# Nanobody variants against an EthD domain protein

A methionine on one helix of the target, an EthD domain-containing protein from Pleosporales, lies under the CDR2 loop of the starting nanobody. Beside it, a target loop leads into a strand, and CDR3 runs along this stretch, backbone to backbone. All structures and binding outcomes here are computational estimates, and none has been measured.

Target sequence: MSGAQILVLYPRKDGATFNKDYYLATHMPLVKKHWEKHGLSSYKVSELNADGPYTFVVVMQFESYEGFGAAGADPGTKEIMDDVANFSSEAPVLLHGGVIGSG

Starting nanobody: AVQLQASGGGFVQPGGSLRLSCAASGFSVGNAAIGWFRQAPGKEREFVSAIAIIGDITYYADSVKGRFTISRDNSKNTVYLQMNSLRAEDTATYYCAATLRLRGYHPEYYDYWGQGTQVTVSS

In silico complex, binder last:
């Protein structure tokens, strides 16, 4: 059973801000609202340790890569992207890949 | 190695059109956000347009909205900037740049830059 993982990483920078209450209460529900129908099956948000180049990460699991592609094309995806300014001073990095194993 | 090559500049009369190309090597344009910036002599590099890392979501500076269109052709690994209704104030060196961030309006968000291509709008 194949799937895709999407990582959204928020860069650490002096003076950068991140509103984690908004992210968890508003932004991630907005993501789920638009992307659940495309196979977004779960997500986990972590606050990363202070030594690294990123502050927060969300790891999103999609049931298929095709579903992730459809999510990107969803009209609501612009709303998701535009919402970033409401919680993060920094534009995040997006990484994605196919699942090649699990345990 | 990651490389970007901007091309398609030239001389054009006011009201004319040009299409700029940003050809990428070493990465897929479908996996990066691509931005166009321009710089006139004595001025800072300013944002023109961007296509986001995900979807076909596009962004434009107010000064070019309705006249310029950014697009992506994955089969040619190239991003285009179609510039219509050109004006004298569009005269500048145009640069394309890439980032793994979802999008960015400021040059500091872009990690890889191509050499510029000159656009001159004059009668």
């Amino acid at each position: 059973m194949s799937g895709a993982q999407i990582l959204v990483l928020y860069p650490r920078k002096d003076g950068a801000t991140f509103n984690k209450d908004y992210y968890l209460a508003t932004h991630m529900p907005l993501v789920k609202k638009h992307w659940e129908k495309h196979g977004l099956s779960s997500y986990k948000v972590s606050e990363l340790n202070a030594d690294g180049p990123y502050t927060f990460v969300v790891v999103m699991q999609f049931e298929s890569y095709e579903g992730f592609g459809a999510a990107g094309a969803d009209p609501g995806t612009k709303e998701i992207m535009d919402d970033v300014a409401n919680f993060s001073s920094e534009a995040p990095v997006l990484l994605h890949g196919g699942v090649i194993g699990s345990g | 190695a990651v490389q970007l090559q901007a091309s398609g500049g030239g001389f054009v009369q006011p009201g004319g059109s040009l299409r700029l190309s940003c050809a990428a090597s070493g990465f897929s344009v479908g996996n990066a956000a691509i931005g166009w910036f321009r710089q006139a002599p004595g001025k800072e590099r300013e944002f023109v347009s961007a296509i986001a890392i995900i979807g076909d979501i596009t962004y434009y500076a107010d000064s070019v909205k309705g006249r310029f269109t950014i697009s992506r052709d994955n089969s040619k690994n190239t991003v285009y900037l179609q510039m219509n209704s050109l004006r004298a104030e569009d005269t500048a060196t145009y640069y394309c740049a890439a980032t793994l961030r979802l999008r960015g309006y400021h040059p500091e968000y872009y990690d890889y830059w191509g050499q510029g291509t000159q656009v001159t709008v004059s009668s």

Residues are numbered sequentially along each chain, not by an antibody scheme, which makes that methionine M81. Each mutant is made from the current lead, initially the starting nanobody, and compared with it.

## CDR3 on the target loop, CDR2 on the helix

R101→L makes predicted affinity fall sharply. In the lead, this CDR3 arginine forms a salt bridge with target E90 and rests against A91 and P92, while the mutant cannot be placed reliably on the target. Leucine has neither the reach nor the polar tip of arginine, and either loss could matter.

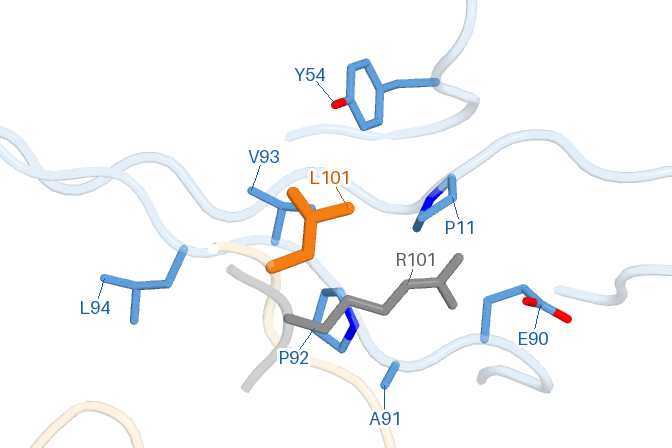
R101→L laid onto the earlier design's pose, with the old side chain gray, the new one orange and target residues, including E90, A91 and P92, blue. In every panel, a dashed line is a polar contact in that particular model; only those that persist from model to model count as bonds in the text.

I57→W also has a strongly negative predicted effect. The CDR2 isoleucine lies against target T77, K78 and M81, and with tryptophan no convincing complex emerges. The indole is probably too bulky for this spot on the helix.

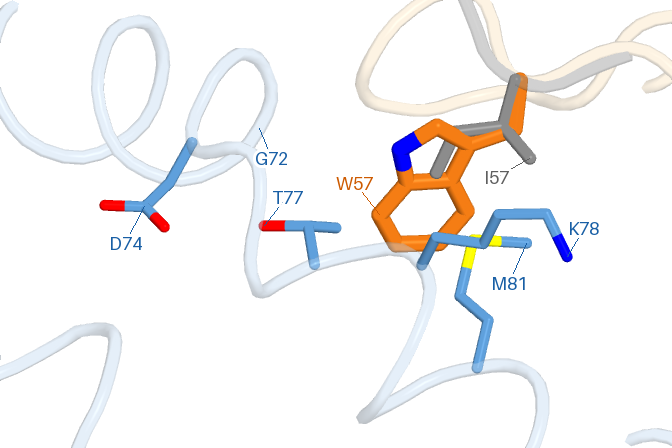
I57→W overlaid on the earlier pose, with target T77, K78 and M81.

With Y109→W, predicted affinity rises, and this mutant becomes the current lead. The CDR3 tyrosine only grazes target S89 and E90, whereas tryptophan settles against A91. The larger ring plausibly reaches a small nonpolar patch that tyrosine leaves uncovered.

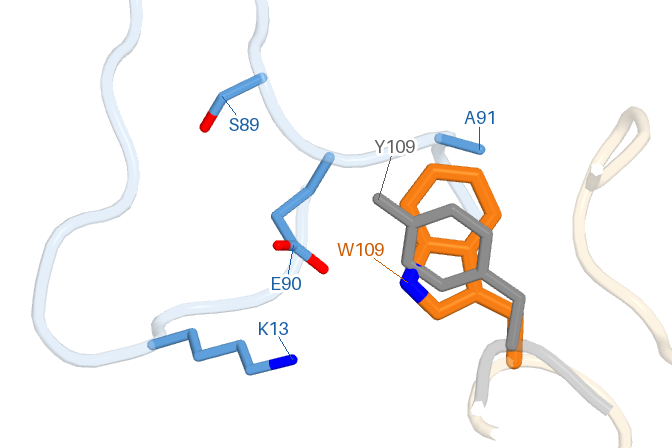
Y109→W with target K13, S89, E90 and A91.

G55→D gives much lower predicted affinity. The CDR2 glycine just brushes target G72, and the aspartate mutant has no dependable binding mode. There may be no room for a charged side chain so near the helix, or the turn may need backbone angles that favor glycine.

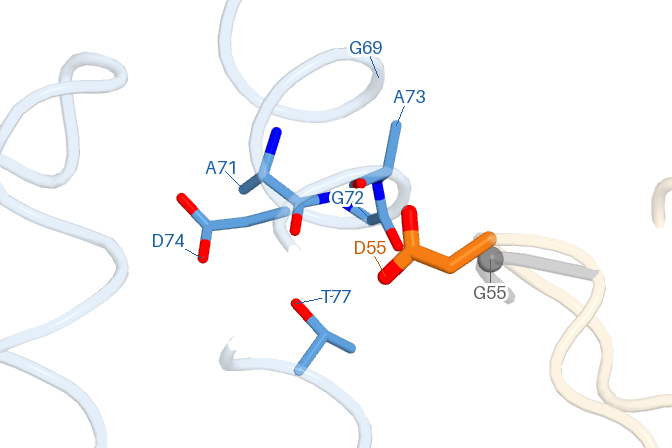
G55→D overlaid on the earlier pose, with target G72, D74 and T77.

## The target strand and the surface around M81

L100→N leaves predicted affinity about unchanged, and the lead keeps its leucine. Both residues make a backbone hydrogen bond to the backbone of target L94, and asparagine also touches V93. A contact made through the main chain would explain why such different side chains fare alike.

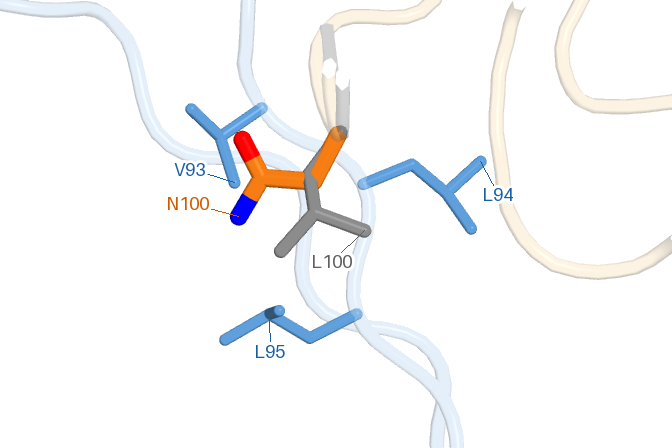
L100→N with target V93, L94 and L95.

For A52→W, the predicted effect is strongly negative. The alanine methyl in CDR2 sits directly against target M81, and the mutant finds no reliable fit. A large ring here probably holds the two surfaces apart.

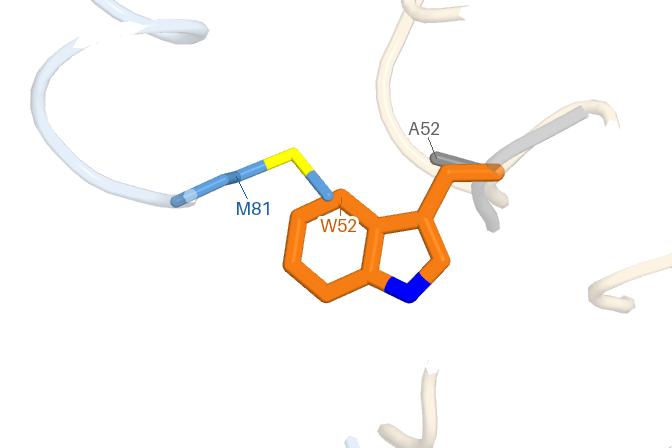
A52→W overlaid on the earlier pose, with target M81.

R103→G lowers predicted affinity. The CDR3 arginine leans on target M81, but glycine only skims A91, and a new contact between binder I54 and target F68 does not make up the difference. Lost packing and a more flexible loop are both plausible costs.

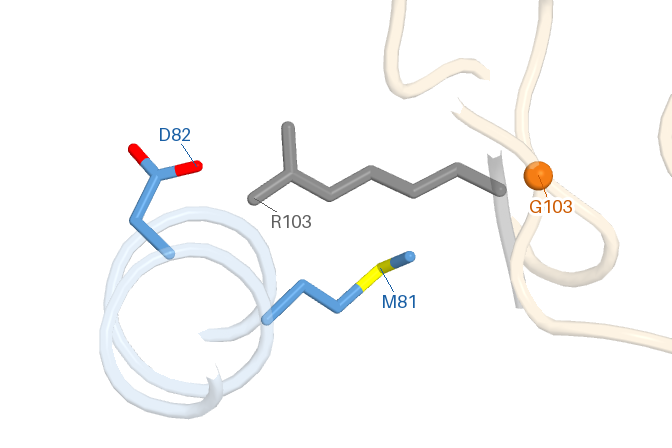
R103→G with target M81 and D82.

R103→L is predicted to be roughly neutral, so arginine stays. Leucine preserves the contact with target M81. Taken with the glycine result, this suggests that side-chain packing matters more than charge at this position in the current lead.

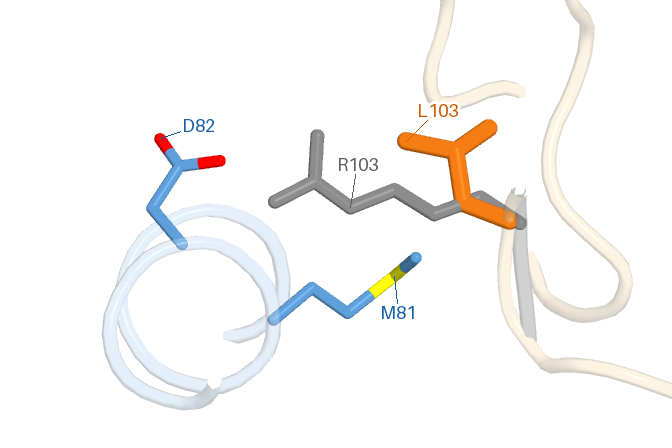
R103→L with target M81 and D82.

After L102→F, predicted affinity falls steeply. This CDR3 leucine nestles among target M81, P92 and L94 while its backbone hydrogen-bonds to that of P92. The phenylalanine mutant yields no trustworthy complex. Both residues are hydrophobic, so the size and rigidity of the ring are the likely problem.

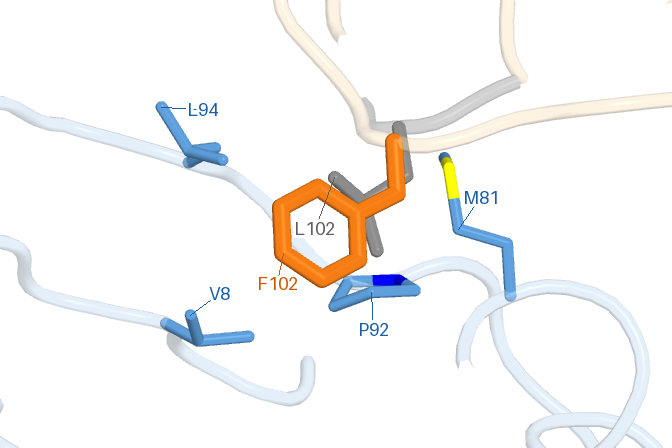
L102→F with target V8, M81, P92 and L94.

N31→V has a negative predicted effect. The CDR1 asparagine hydrogen-bonds to target H96, whereas valine holds no lasting contact, and the bond between binder Y59 and target D82 also disappears. These losses may contribute, as may a change in loop shape when a nonpolar residue replaces a polar one.

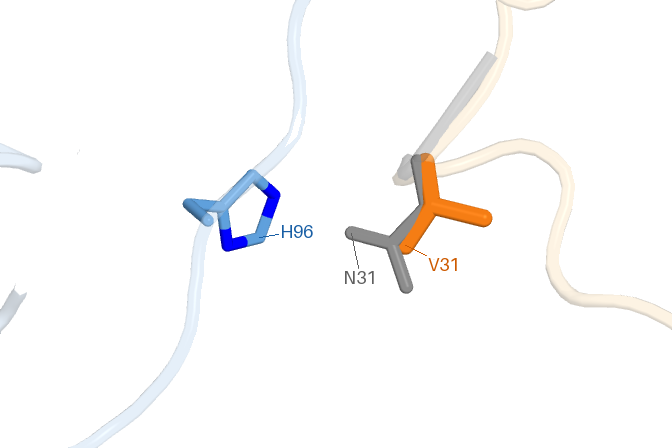
N31→V with target H96.

A52→P sends predicted affinity far lower. Alanine's contact with target M81 gives way to a complex too uncertain to interpret. Proline restricts the backbone and removes an amide hydrogen, so this result and the tryptophan one suggest a position that tolerates neither distortion nor bulk.

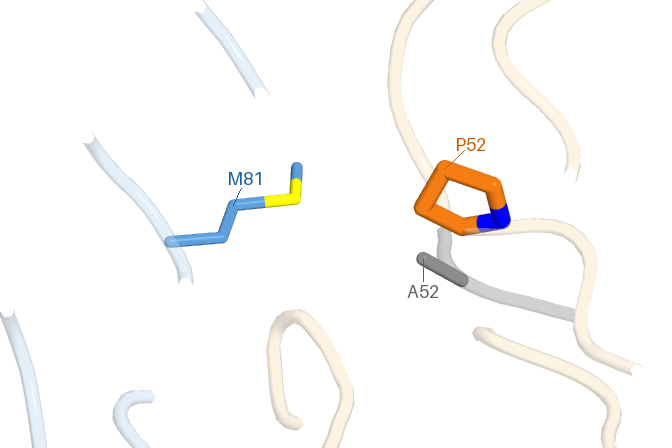
A52→P with target M81.

## CDR3 and the rim of the interface

G104→L raises predicted affinity and joins W109 in the current lead. Neither glycine nor leucine touches the target consistently, but contacts shift elsewhere. Binder L102 gains target V8, and binder R103 gains a hydrogen bond to the backbone of target S89. Meanwhile, binder N31, I54 and I57 lose their respective contacts with target H96, L94 and M81. Leucine may act indirectly, by limiting the shapes CDR3 can adopt.

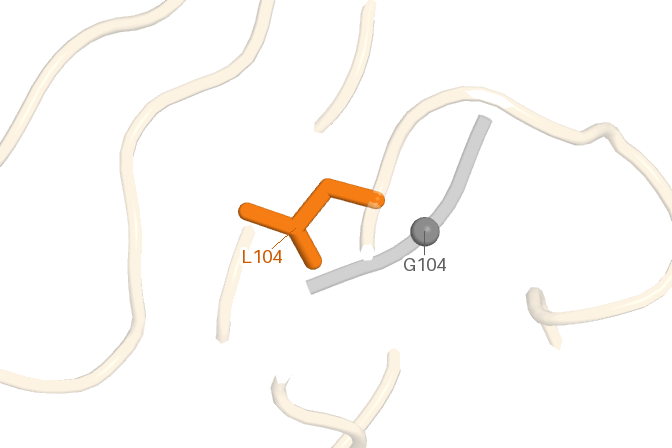
G104→L, with no target residue near enough to draw.

With W109→L, predicted affinity is much lower. Tryptophan covers target A91, and the leucine mutant has no well-defined placement. Since tryptophan also outranks tyrosine, a broad aromatic face seems to count for more here than hydrophobicity alone.

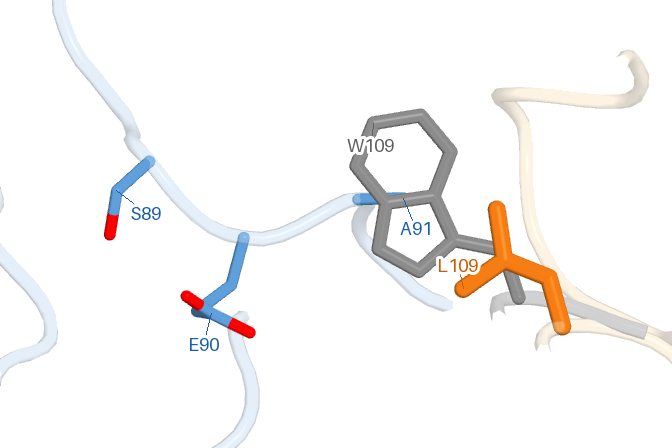
W109→L with target S89, E90 and A91.

H106→K has a positive predicted effect and is carried forward with L104 and W109. Neither histidine nor lysine makes a persistent contact with the target, so the contacts do not explain the gain.

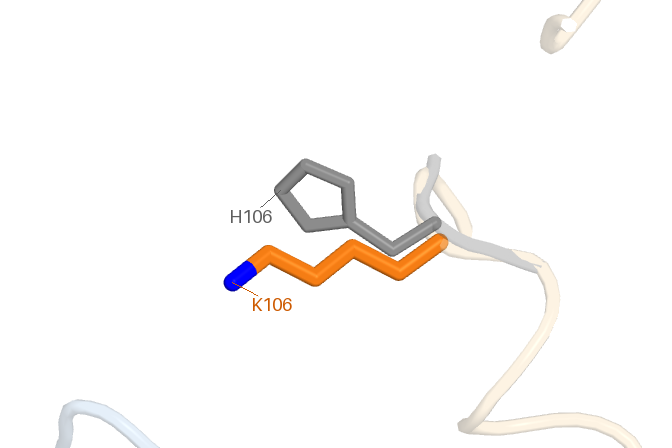
H106→K, with no target residue close enough to show.

R103→V makes predicted affinity fall. In the current lead, the arginine now lies along target V84, A85 and A91 and hydrogen-bonds to the backbone of S88 and S89. Valine keeps only the V84 and A91 contacts, and a regained salt bridge between binder R101 and target E90 does not compensate. The short, branched side chain appears to fill too little of this surface, and it offers no hydrogen-bond donor.

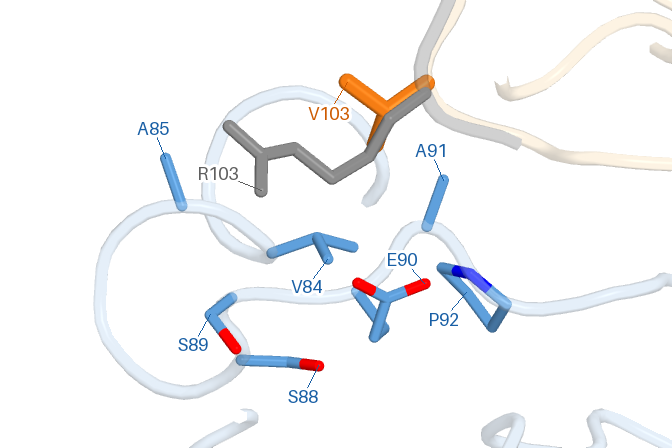
R103→V with target V84, A85, S88, S89 and A91.

I53→L makes little difference to predicted affinity and is not kept. Either isomer at this CDR2 position rests on target L94, which suggests that this hydrophobic contact is not sensitive to where the side chain branches.

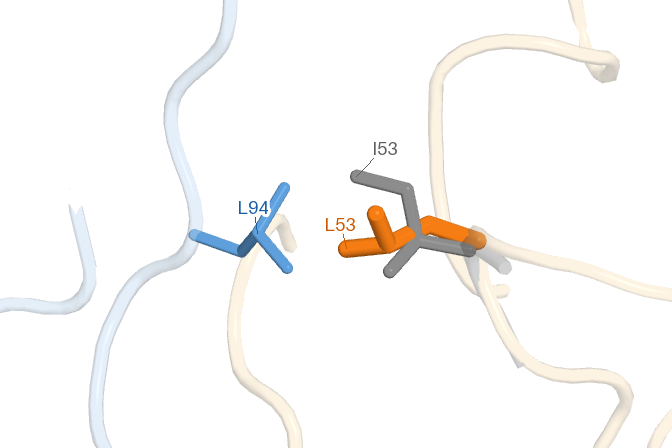
I53→L with target L94.

For R103→F, predicted affinity drops a long way. Arginine spans target V84, A85 and A91 and bonds to the backbone of S88 and S89, while the mutant gives no credible bound arrangement. A rigid ring cannot make those bonds and probably fits poorly. Leucine was tolerated here, but in an earlier lead where this position faced target M81.

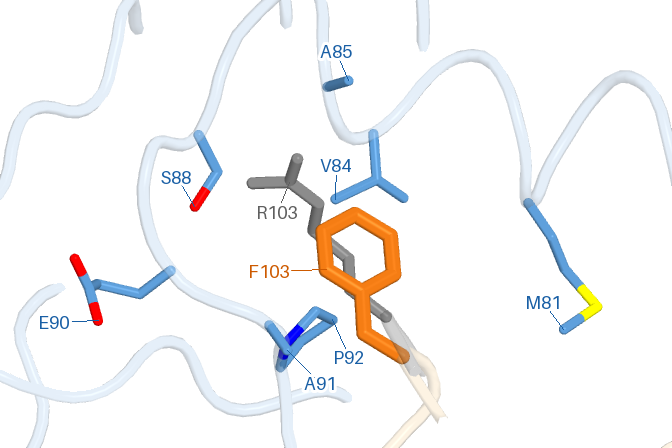
R103→F with target M81, V84, A85, S88 and A91.

N31→L gives lower predicted affinity. In this lead, neither asparagine nor leucine holds a stable target contact, so the contacts offer no explanation. Valine was also unfavorable, which hints that CDR1 prefers asparagine to a nonpolar residue even without the bond to target H96.

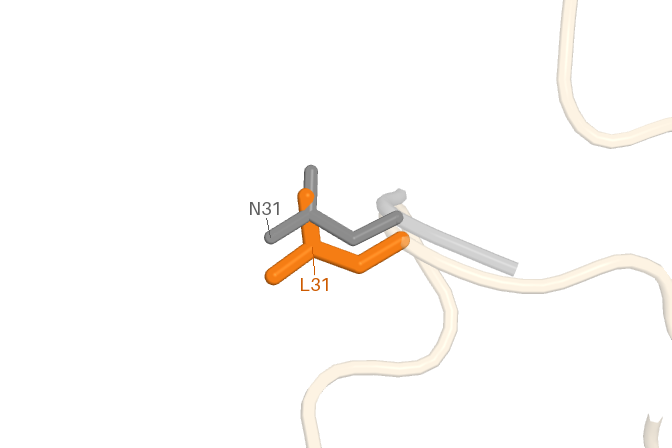
N31→L, with no target residue within drawing range.

## The whole interface

The best design overall carries G104→L + H106→K + Y109→W. Its predicted affinity is far higher than that of the starting nanobody, and its interface is modelled with confidence.

Final nanobody: AVQLQASGGGFVQPGGSLRLSCAASGFSVGNAAIGWFRQAPGKEREFVSAIAIIGDITYYADSVKGRFTISRDNSKNTVYLQMNSLRAEDTATYYCAATLRLRLYKPEWYDYWGQGTQVTVSS

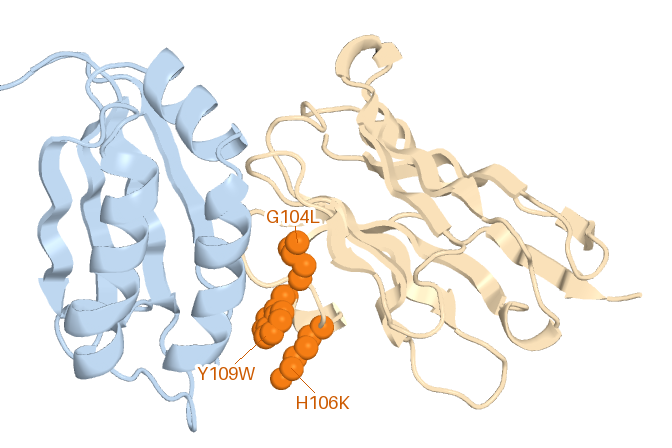
The final complex, with the target pale blue, the binder pale orange and the side chains that differ from the start as orange spheres.

The predictions favor a binder that fits closely around target M81 and L94. In CDR2, that means alanine at 52, glycine at 55 and medium-sized aliphatic residues at 53 and 57, with isoleucine and leucine about equal at 53. Binder I54 lies against target W35, G72 and M81, and binder Y59 hydrogen-bonds to target D82, though neither position was varied.

In CDR3, positions 100 and 102 pair with the backbone of target L94 and P92. Position 100 accepts leucine or asparagine, while 102 favors leucine. Along the target loop from S88 to P92, the predictions favor arginine at binder 101 and 103, where long side chains combine packing with hydrogen bonds to the target backbone, and tryptophan at 109 over target A91. Away from direct contact, they favor leucine at 104, lysine at 106 and asparagine at 31.

The changes predicted to weaken binding are aromatic bulk at binder positions 52, 57, 102 or 103, proline at 52, aspartate at 55, leucine at 101 or 109, glycine or valine at 103, and valine or leucine at 31.